# Side-chain changes in a minibinder against dihydroneopterin aldolase

The site on dihydroneopterin aldolase from Pseudomonadota posed a problem of mixed chemistry. Its loops and helices placed nonpolar side chains beside charged residues and exposed backbone, so a binder had to cover greasy surface without stranding polar groups. The starting point was a 73-residue minibinder that met the site with two helices. None of the designs was made or assayed, and all structures and binding outcomes were computed.

Target sequence: MYLHPKLADCRRIFIKNFRLDMEIGAYTHEKNKFQHVLVNIEFWVPLALNTPKNDELEEIVNHDFVRPGIQAIVARGHINLQETLCDAIVDLILQHPLVVATRVSTEKREVYPDCESAGVEVFRFKPE

Starting binder: GAEEAAEEAFDKFAKPARKAEKKFNEYMRKLESEGGLSEEEQRKFQKELKKEAKKVLKAIKKYKEAKRKAAKQ

## 1. F24W/L49A

The predicted binding outcome for F24W/L49A, relative to the starting design, was a loss. In the binder's first helix, Trp24 kept the contacts of Phe24 with target Phe65, Gln95, His96 and Pro97 and added Leu92. In the second helix, position 49 only grazed target Gln95, whether leucine or alanine. The contacts did not explain the loss, and neither mutation could be blamed alone. The starting design remained the current lead.

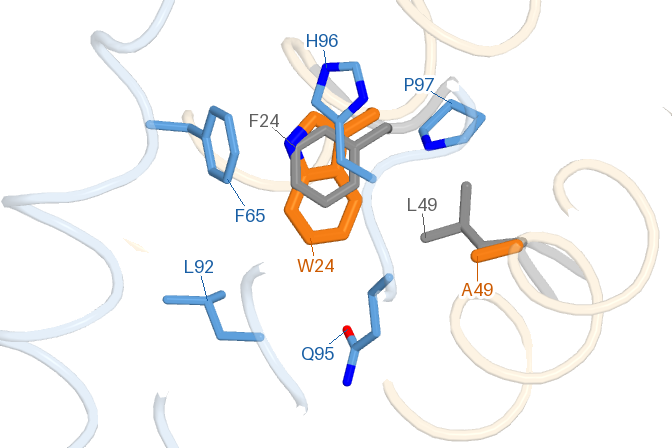
F24W/L49A near target Phe65, Leu92, Gln95, His96 and Pro97, with old side chains gray, new ones orange and target residues blue. These views use one predicted model apiece and draw its polar contacts as dashes; the description keeps to bonds found in a majority of the models.

## 2. F10I

Predicted affinity with F10I showed no real departure from the current lead. Phe10, in the first helix, rested against target Ala48, and isoleucine reached target Leu49 as well. Binder Phe13 and Arg18 lost their packing against that leucine, so contact may simply have been redistributed. The mutation was not kept.

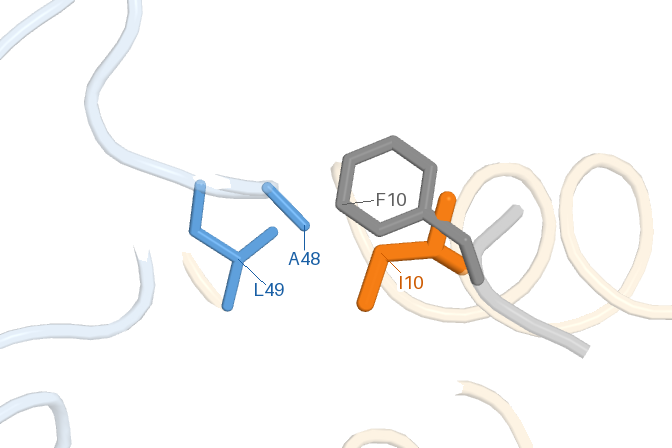
F10I beside target Ala48 and Leu49.

## 3. L57F

L57F was predicted to enhance affinity. Leu57, in the second helix, had lain against target Lys126, whereas phenylalanine met target Pro46, Leu98 and Val100. The larger ring probably covered this nonpolar patch more fully. Binder Ala17 also gained contact with target Leu98, and hydrogen bonds appeared from binder Arg18 to the target Glu58 backbone and from binder Tyr27 to target Gln95. This design became the current lead.

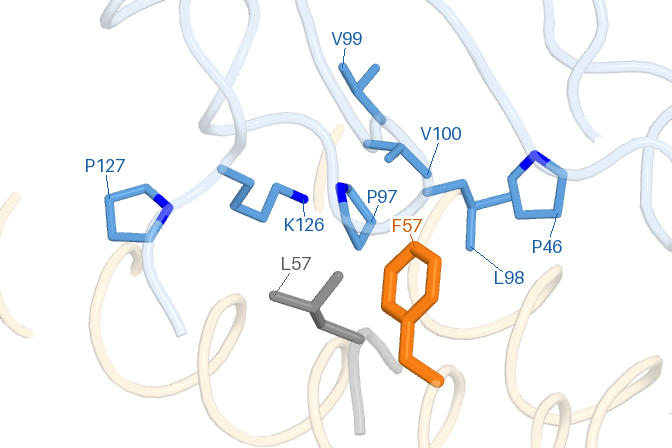
L57F with target Pro46, Leu98, Val100 and Lys126.

## 4. A17I

With A17I in place, modelled engagement of the target was far worse than with the current lead. Ala17, in the first helix, fitted against target Leu49 and Leu98, while isoleucine retained only Leu49. Neighbouring binder Arg18 lost its hydrogen bonds to the backbone of target Leu49, Glu58 and Glu59. The branched side chain probably wedged the helix away from the target, and it was discarded.

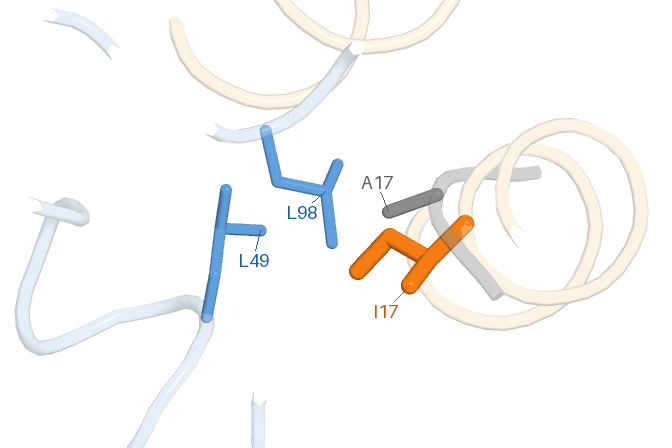
A17I beside target Leu49 and Leu98.

## 5. E21H

With E21H, the binder was predicted to bind less tightly. Glu21, in the first helix, touched target Val61, His96 and Leu98 and hydrogen-bonded to His96 and the Asn62 backbone. Histidine kept the Val61 contact and the His96 bond, but left Leu98 and moved its backbone bond to target Ile60. Binder Arg18 lost its bonds to the target Leu49 and Glu58 backbone. A rigid ring may have fitted poorly here, and the lead stayed unchanged.

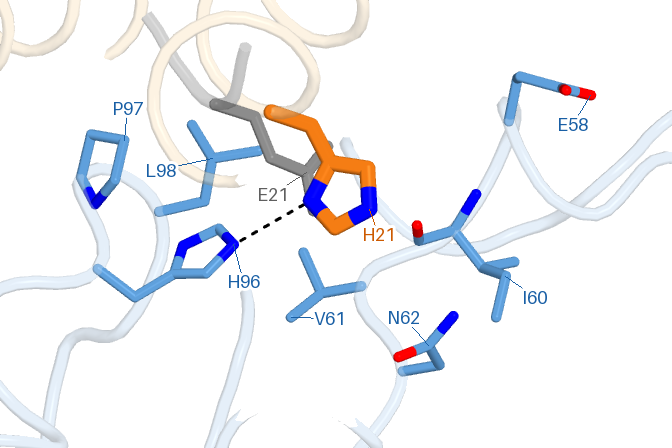
E21H among target Ile60, Val61, Asn62, His96 and Leu98.

## 6. A17T

Against the current lead, the computed outcome for A17T was a loss. Threonine preserved alanine's contacts with target Leu49 and Leu98, yet binder Arg18 lost the same backbone hydrogen bonds as with A17I. The penalty was milder than with the larger isoleucine, which suggested limited room at this position. Alanine was retained.

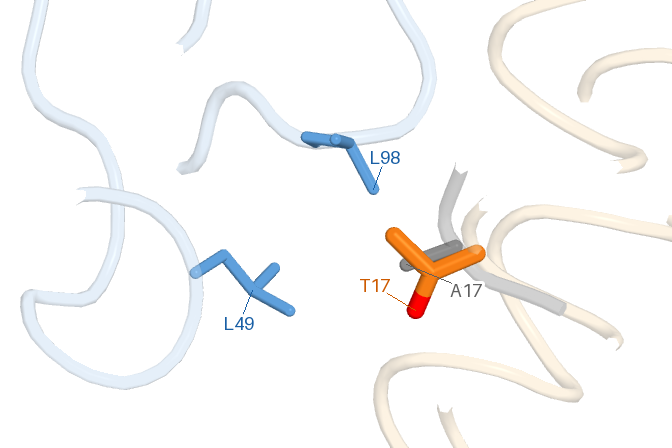
A17T beside target Leu49 and Leu98.

## 7. E21G

Computed affinity with E21G stayed about level with the current lead. Glycine gave up all of glutamate's steady contacts with the target. Binder Arg18 lost its bonds to the backbone of target Leu49 and Glu59 but gained a salt bridge with Glu59, which may have compensated. Removing this side chain thus seemed easier to tolerate than replacing it with histidine. The mutation was not carried forward.

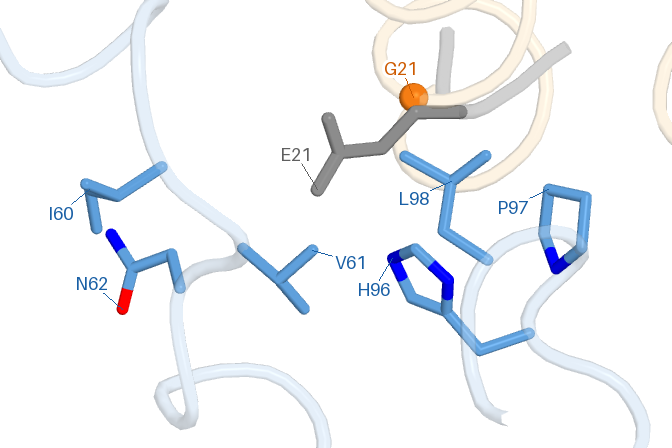
E21G near target Val61, Asn62, His96 and Leu98.

## 8. F13L

F13L was computed to be affinity-enhancing. Phe13, in the first helix, contacted target Ala48 and Leu49, while leucine contacted only Leu49. Binder Val56 gained packing against target Leu98, and binder Glu32 lost a hydrogen bond to the target Gly69 backbone. The smaller nonpolar side chain may have let the helices settle more comfortably, although the contacts gave no clear explanation. F13L joined L57F in the current lead.

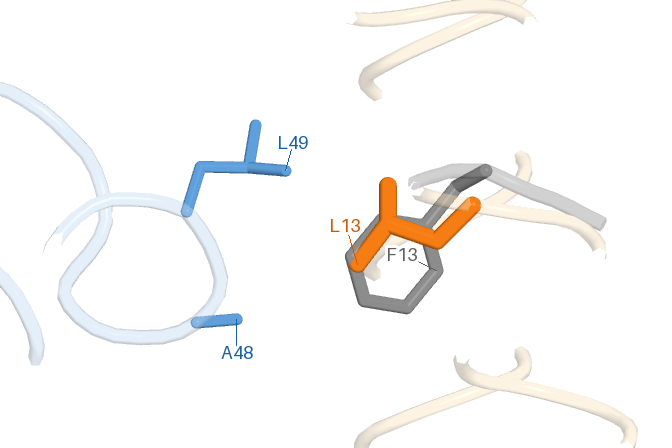
F13L beside target Ala48 and Leu49.

## 9. D11R

With D11R in place, the target was predicted to be engaged about as well as by the current lead. Neither aspartate nor arginine made lasting contact from this first-helix position, which probably explained why reversing the charge mattered so little. Asp11 was retained.

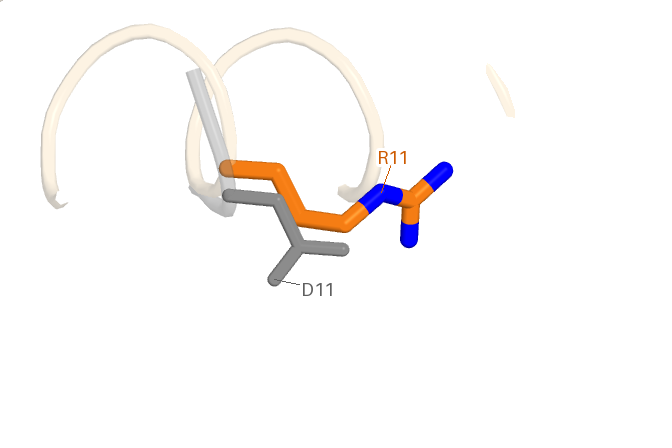
D11R, with no target residue close enough to be drawn.

## 10. A53L

With A53L, the binder was expected to bind far less tightly. Both residues at this second-helix position sat against target Pro97. With leucine, however, binder Val56 and Phe57 lost contact with target Leu98, and binder Tyr27 lost its hydrogen bond to target Gln95. The added bulk probably propped the helix off this loop, and the mutation was dropped.

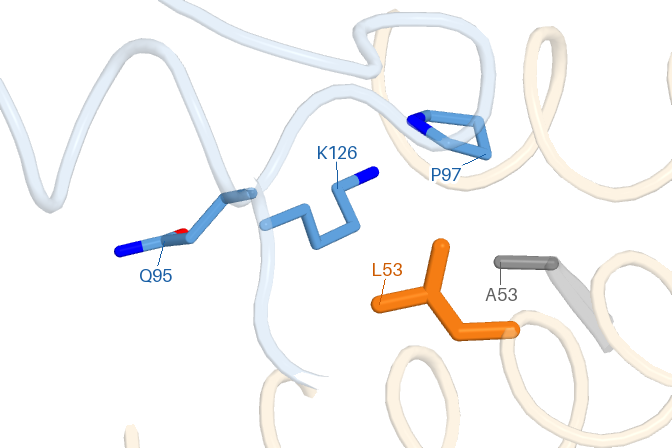
A53L with target Gln95, Pro97 and Lys126.

## 11. L49F

The predicted outcome for L49F, compared with the current lead, was neither a gain nor a loss. Binder Leu49 had rested on target Pro97, whereas phenylalanine only brushed Gln95 and Pro97. The position seemed to lie at the rim of the interface, where a ring found little to cover. The lead was unchanged.

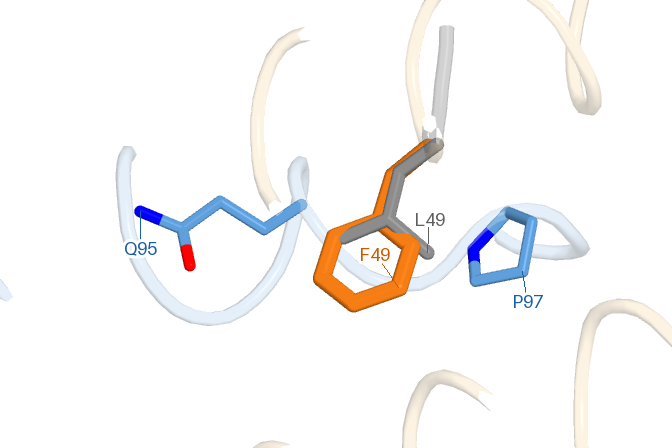
Binder L49F near target Gln95 and Pro97.

## 12. L31I

Modelled affinity with L31I showed no clear departure from the current lead. Leu31, in the first helix, had no stable target contact, and isoleucine merely skimmed target Ala72. Binder Tyr27 lost its hydrogen bond to target Gln95 without evident cost, suggesting that this bond contributed little. The mutation was not kept.

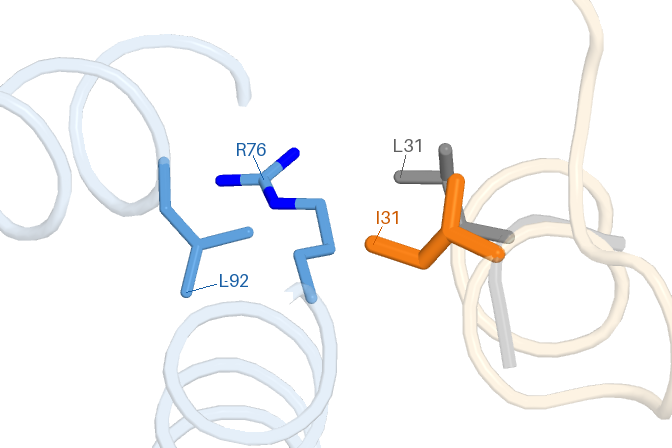
L31I near target Arg76 and Leu92.

## 13. E21D/V56I

E21D/V56I was predicted to reduce affinity. In the model of the current lead, binder Glu21 lay against target His96 and Leu98. The shorter aspartate left Leu98, contacted target Val61, Asn62 and His96, and hydrogen-bonded to His96 and the Asn62 backbone. In the second helix, Ile56 kept valine's contact with target Leu98 and added target Leu49. These mostly richer contacts did not account for the decline, which could not be assigned to either mutation. Both were dropped.

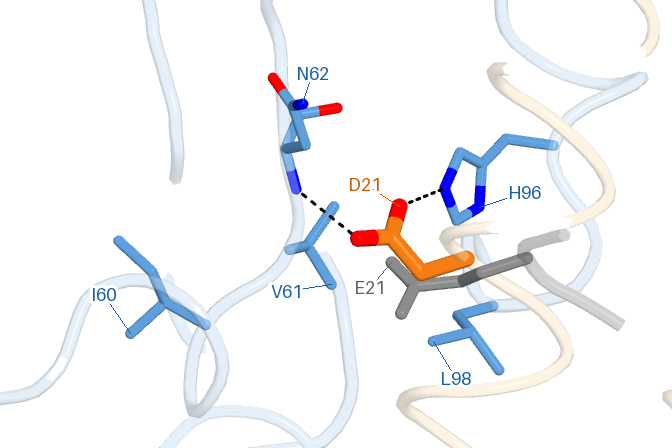
E21D among target Val61, Asn62, His96 and Leu98.

## 14. E21Y

With E21Y in place, computed engagement of the target was far worse than with the current lead. Tyrosine retained packing against target His96 and Leu98 and added a hydrogen bond to the Asn62 backbone, so the contacts alone offered no explanation. Taken with E21H and E21G, the result suggested that the position accommodated rings poorly. Glutamate stayed.

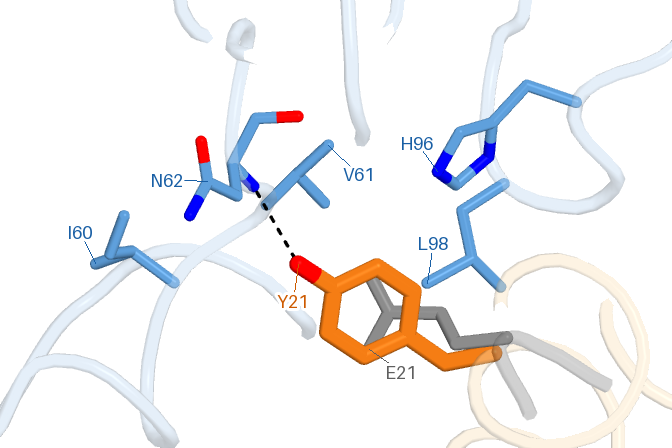
E21Y among target Val61, Asn62, His96 and Leu98.

## 15. F24I

With F24I, the binder was predicted to bind far less tightly. Binder Phe24 had spanned target Phe65, Gln95, His96 and Pro97. The isoleucine variant could not be placed reliably on the target, leaving its contacts unknown. A flat phenyl ring probably matched this surface in a way that a shorter, branched side chain could not. Phe24 was retained.

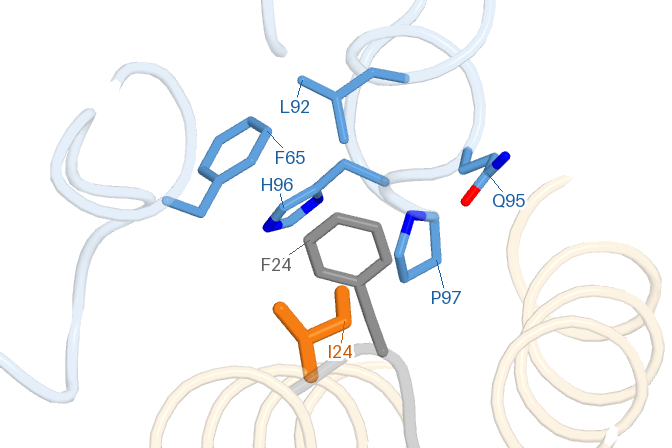
F24I with target Phe65, Leu92, Gln95, His96 and Pro97.

## 16. M28I/Q46K

The predicted outcome for M28I/Q46K, relative to the current lead, was a gain. Met28, in the first helix, touched target Leu92, while isoleucine also reached target Phe65 and Gly69. In the second helix, Lys46 lay against target Gln95, as glutamine had. Binder Tyr27 lost its bond to Gln95. Broader nonpolar packing was a plausible contributor, but neither mutation was tried alone. Both were carried forward.

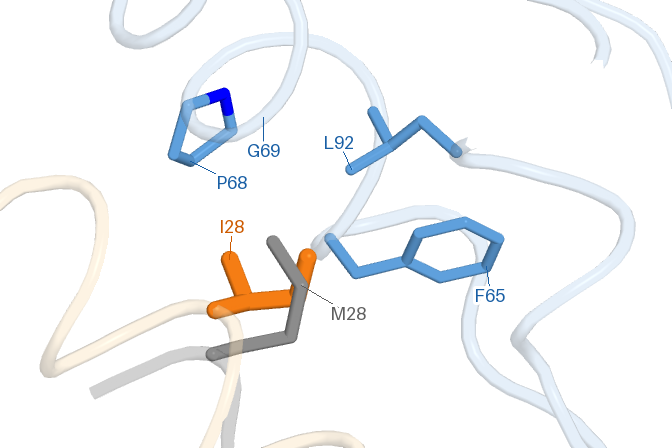
M28I with target Phe65, Pro68, Gly69 and Leu92.

## Final design and what the predictions favored

The best design carried F13L/M28I/Q46K/L57F. Its predicted binding was far better than that of the starting design, and its interface was modelled with confidence.

Final binder: GAEEAAEEAFDKLAKPARKAEKKFNEYIRKLESEGGLSEEEQRKFKKELKKEAKKVFKAIKKYKEAKRKAAKQ

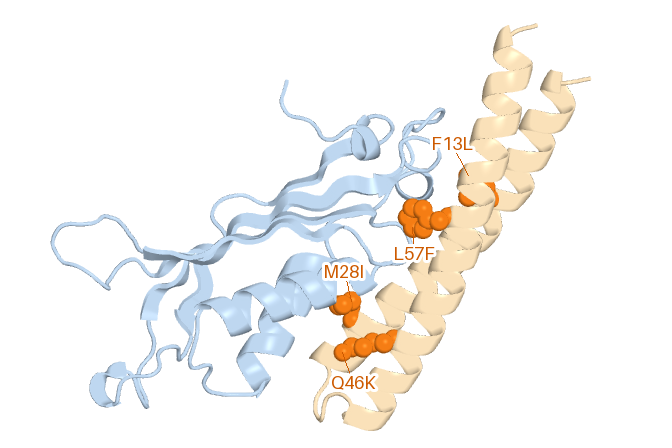
The final complex, with the target pale blue, the binder pale orange and side chains that differ from the start shown as orange spheres.

The predictions favored a closely fitted nonpolar core. Binder Phe24 covered target Phe65 and Gln95 to Pro97, while binder Phe57 covered target Pro46, Leu98 and Val100. Leucine was preferred to phenylalanine at binder position 13, facing target Leu49. Binder Ile28, against target Phe65, Gly69 and Leu92, was favored in combination with Lys46. Binder Arg18 supplied hydrogen bonds to the target backbone, although it was never mutated and its importance was only inferred.

The predictions also favored keeping alanine at binder positions 17 and 53, where the helices approached target Leu49 and Pro97. The single mutations tried at binder positions 10, 11, 31 and 49 made little difference. The changes to avoid were added bulk at 17 or 53, histidine or tyrosine at 21, where glutamate or glycine sufficed, and isoleucine in place of the phenyl ring at 24.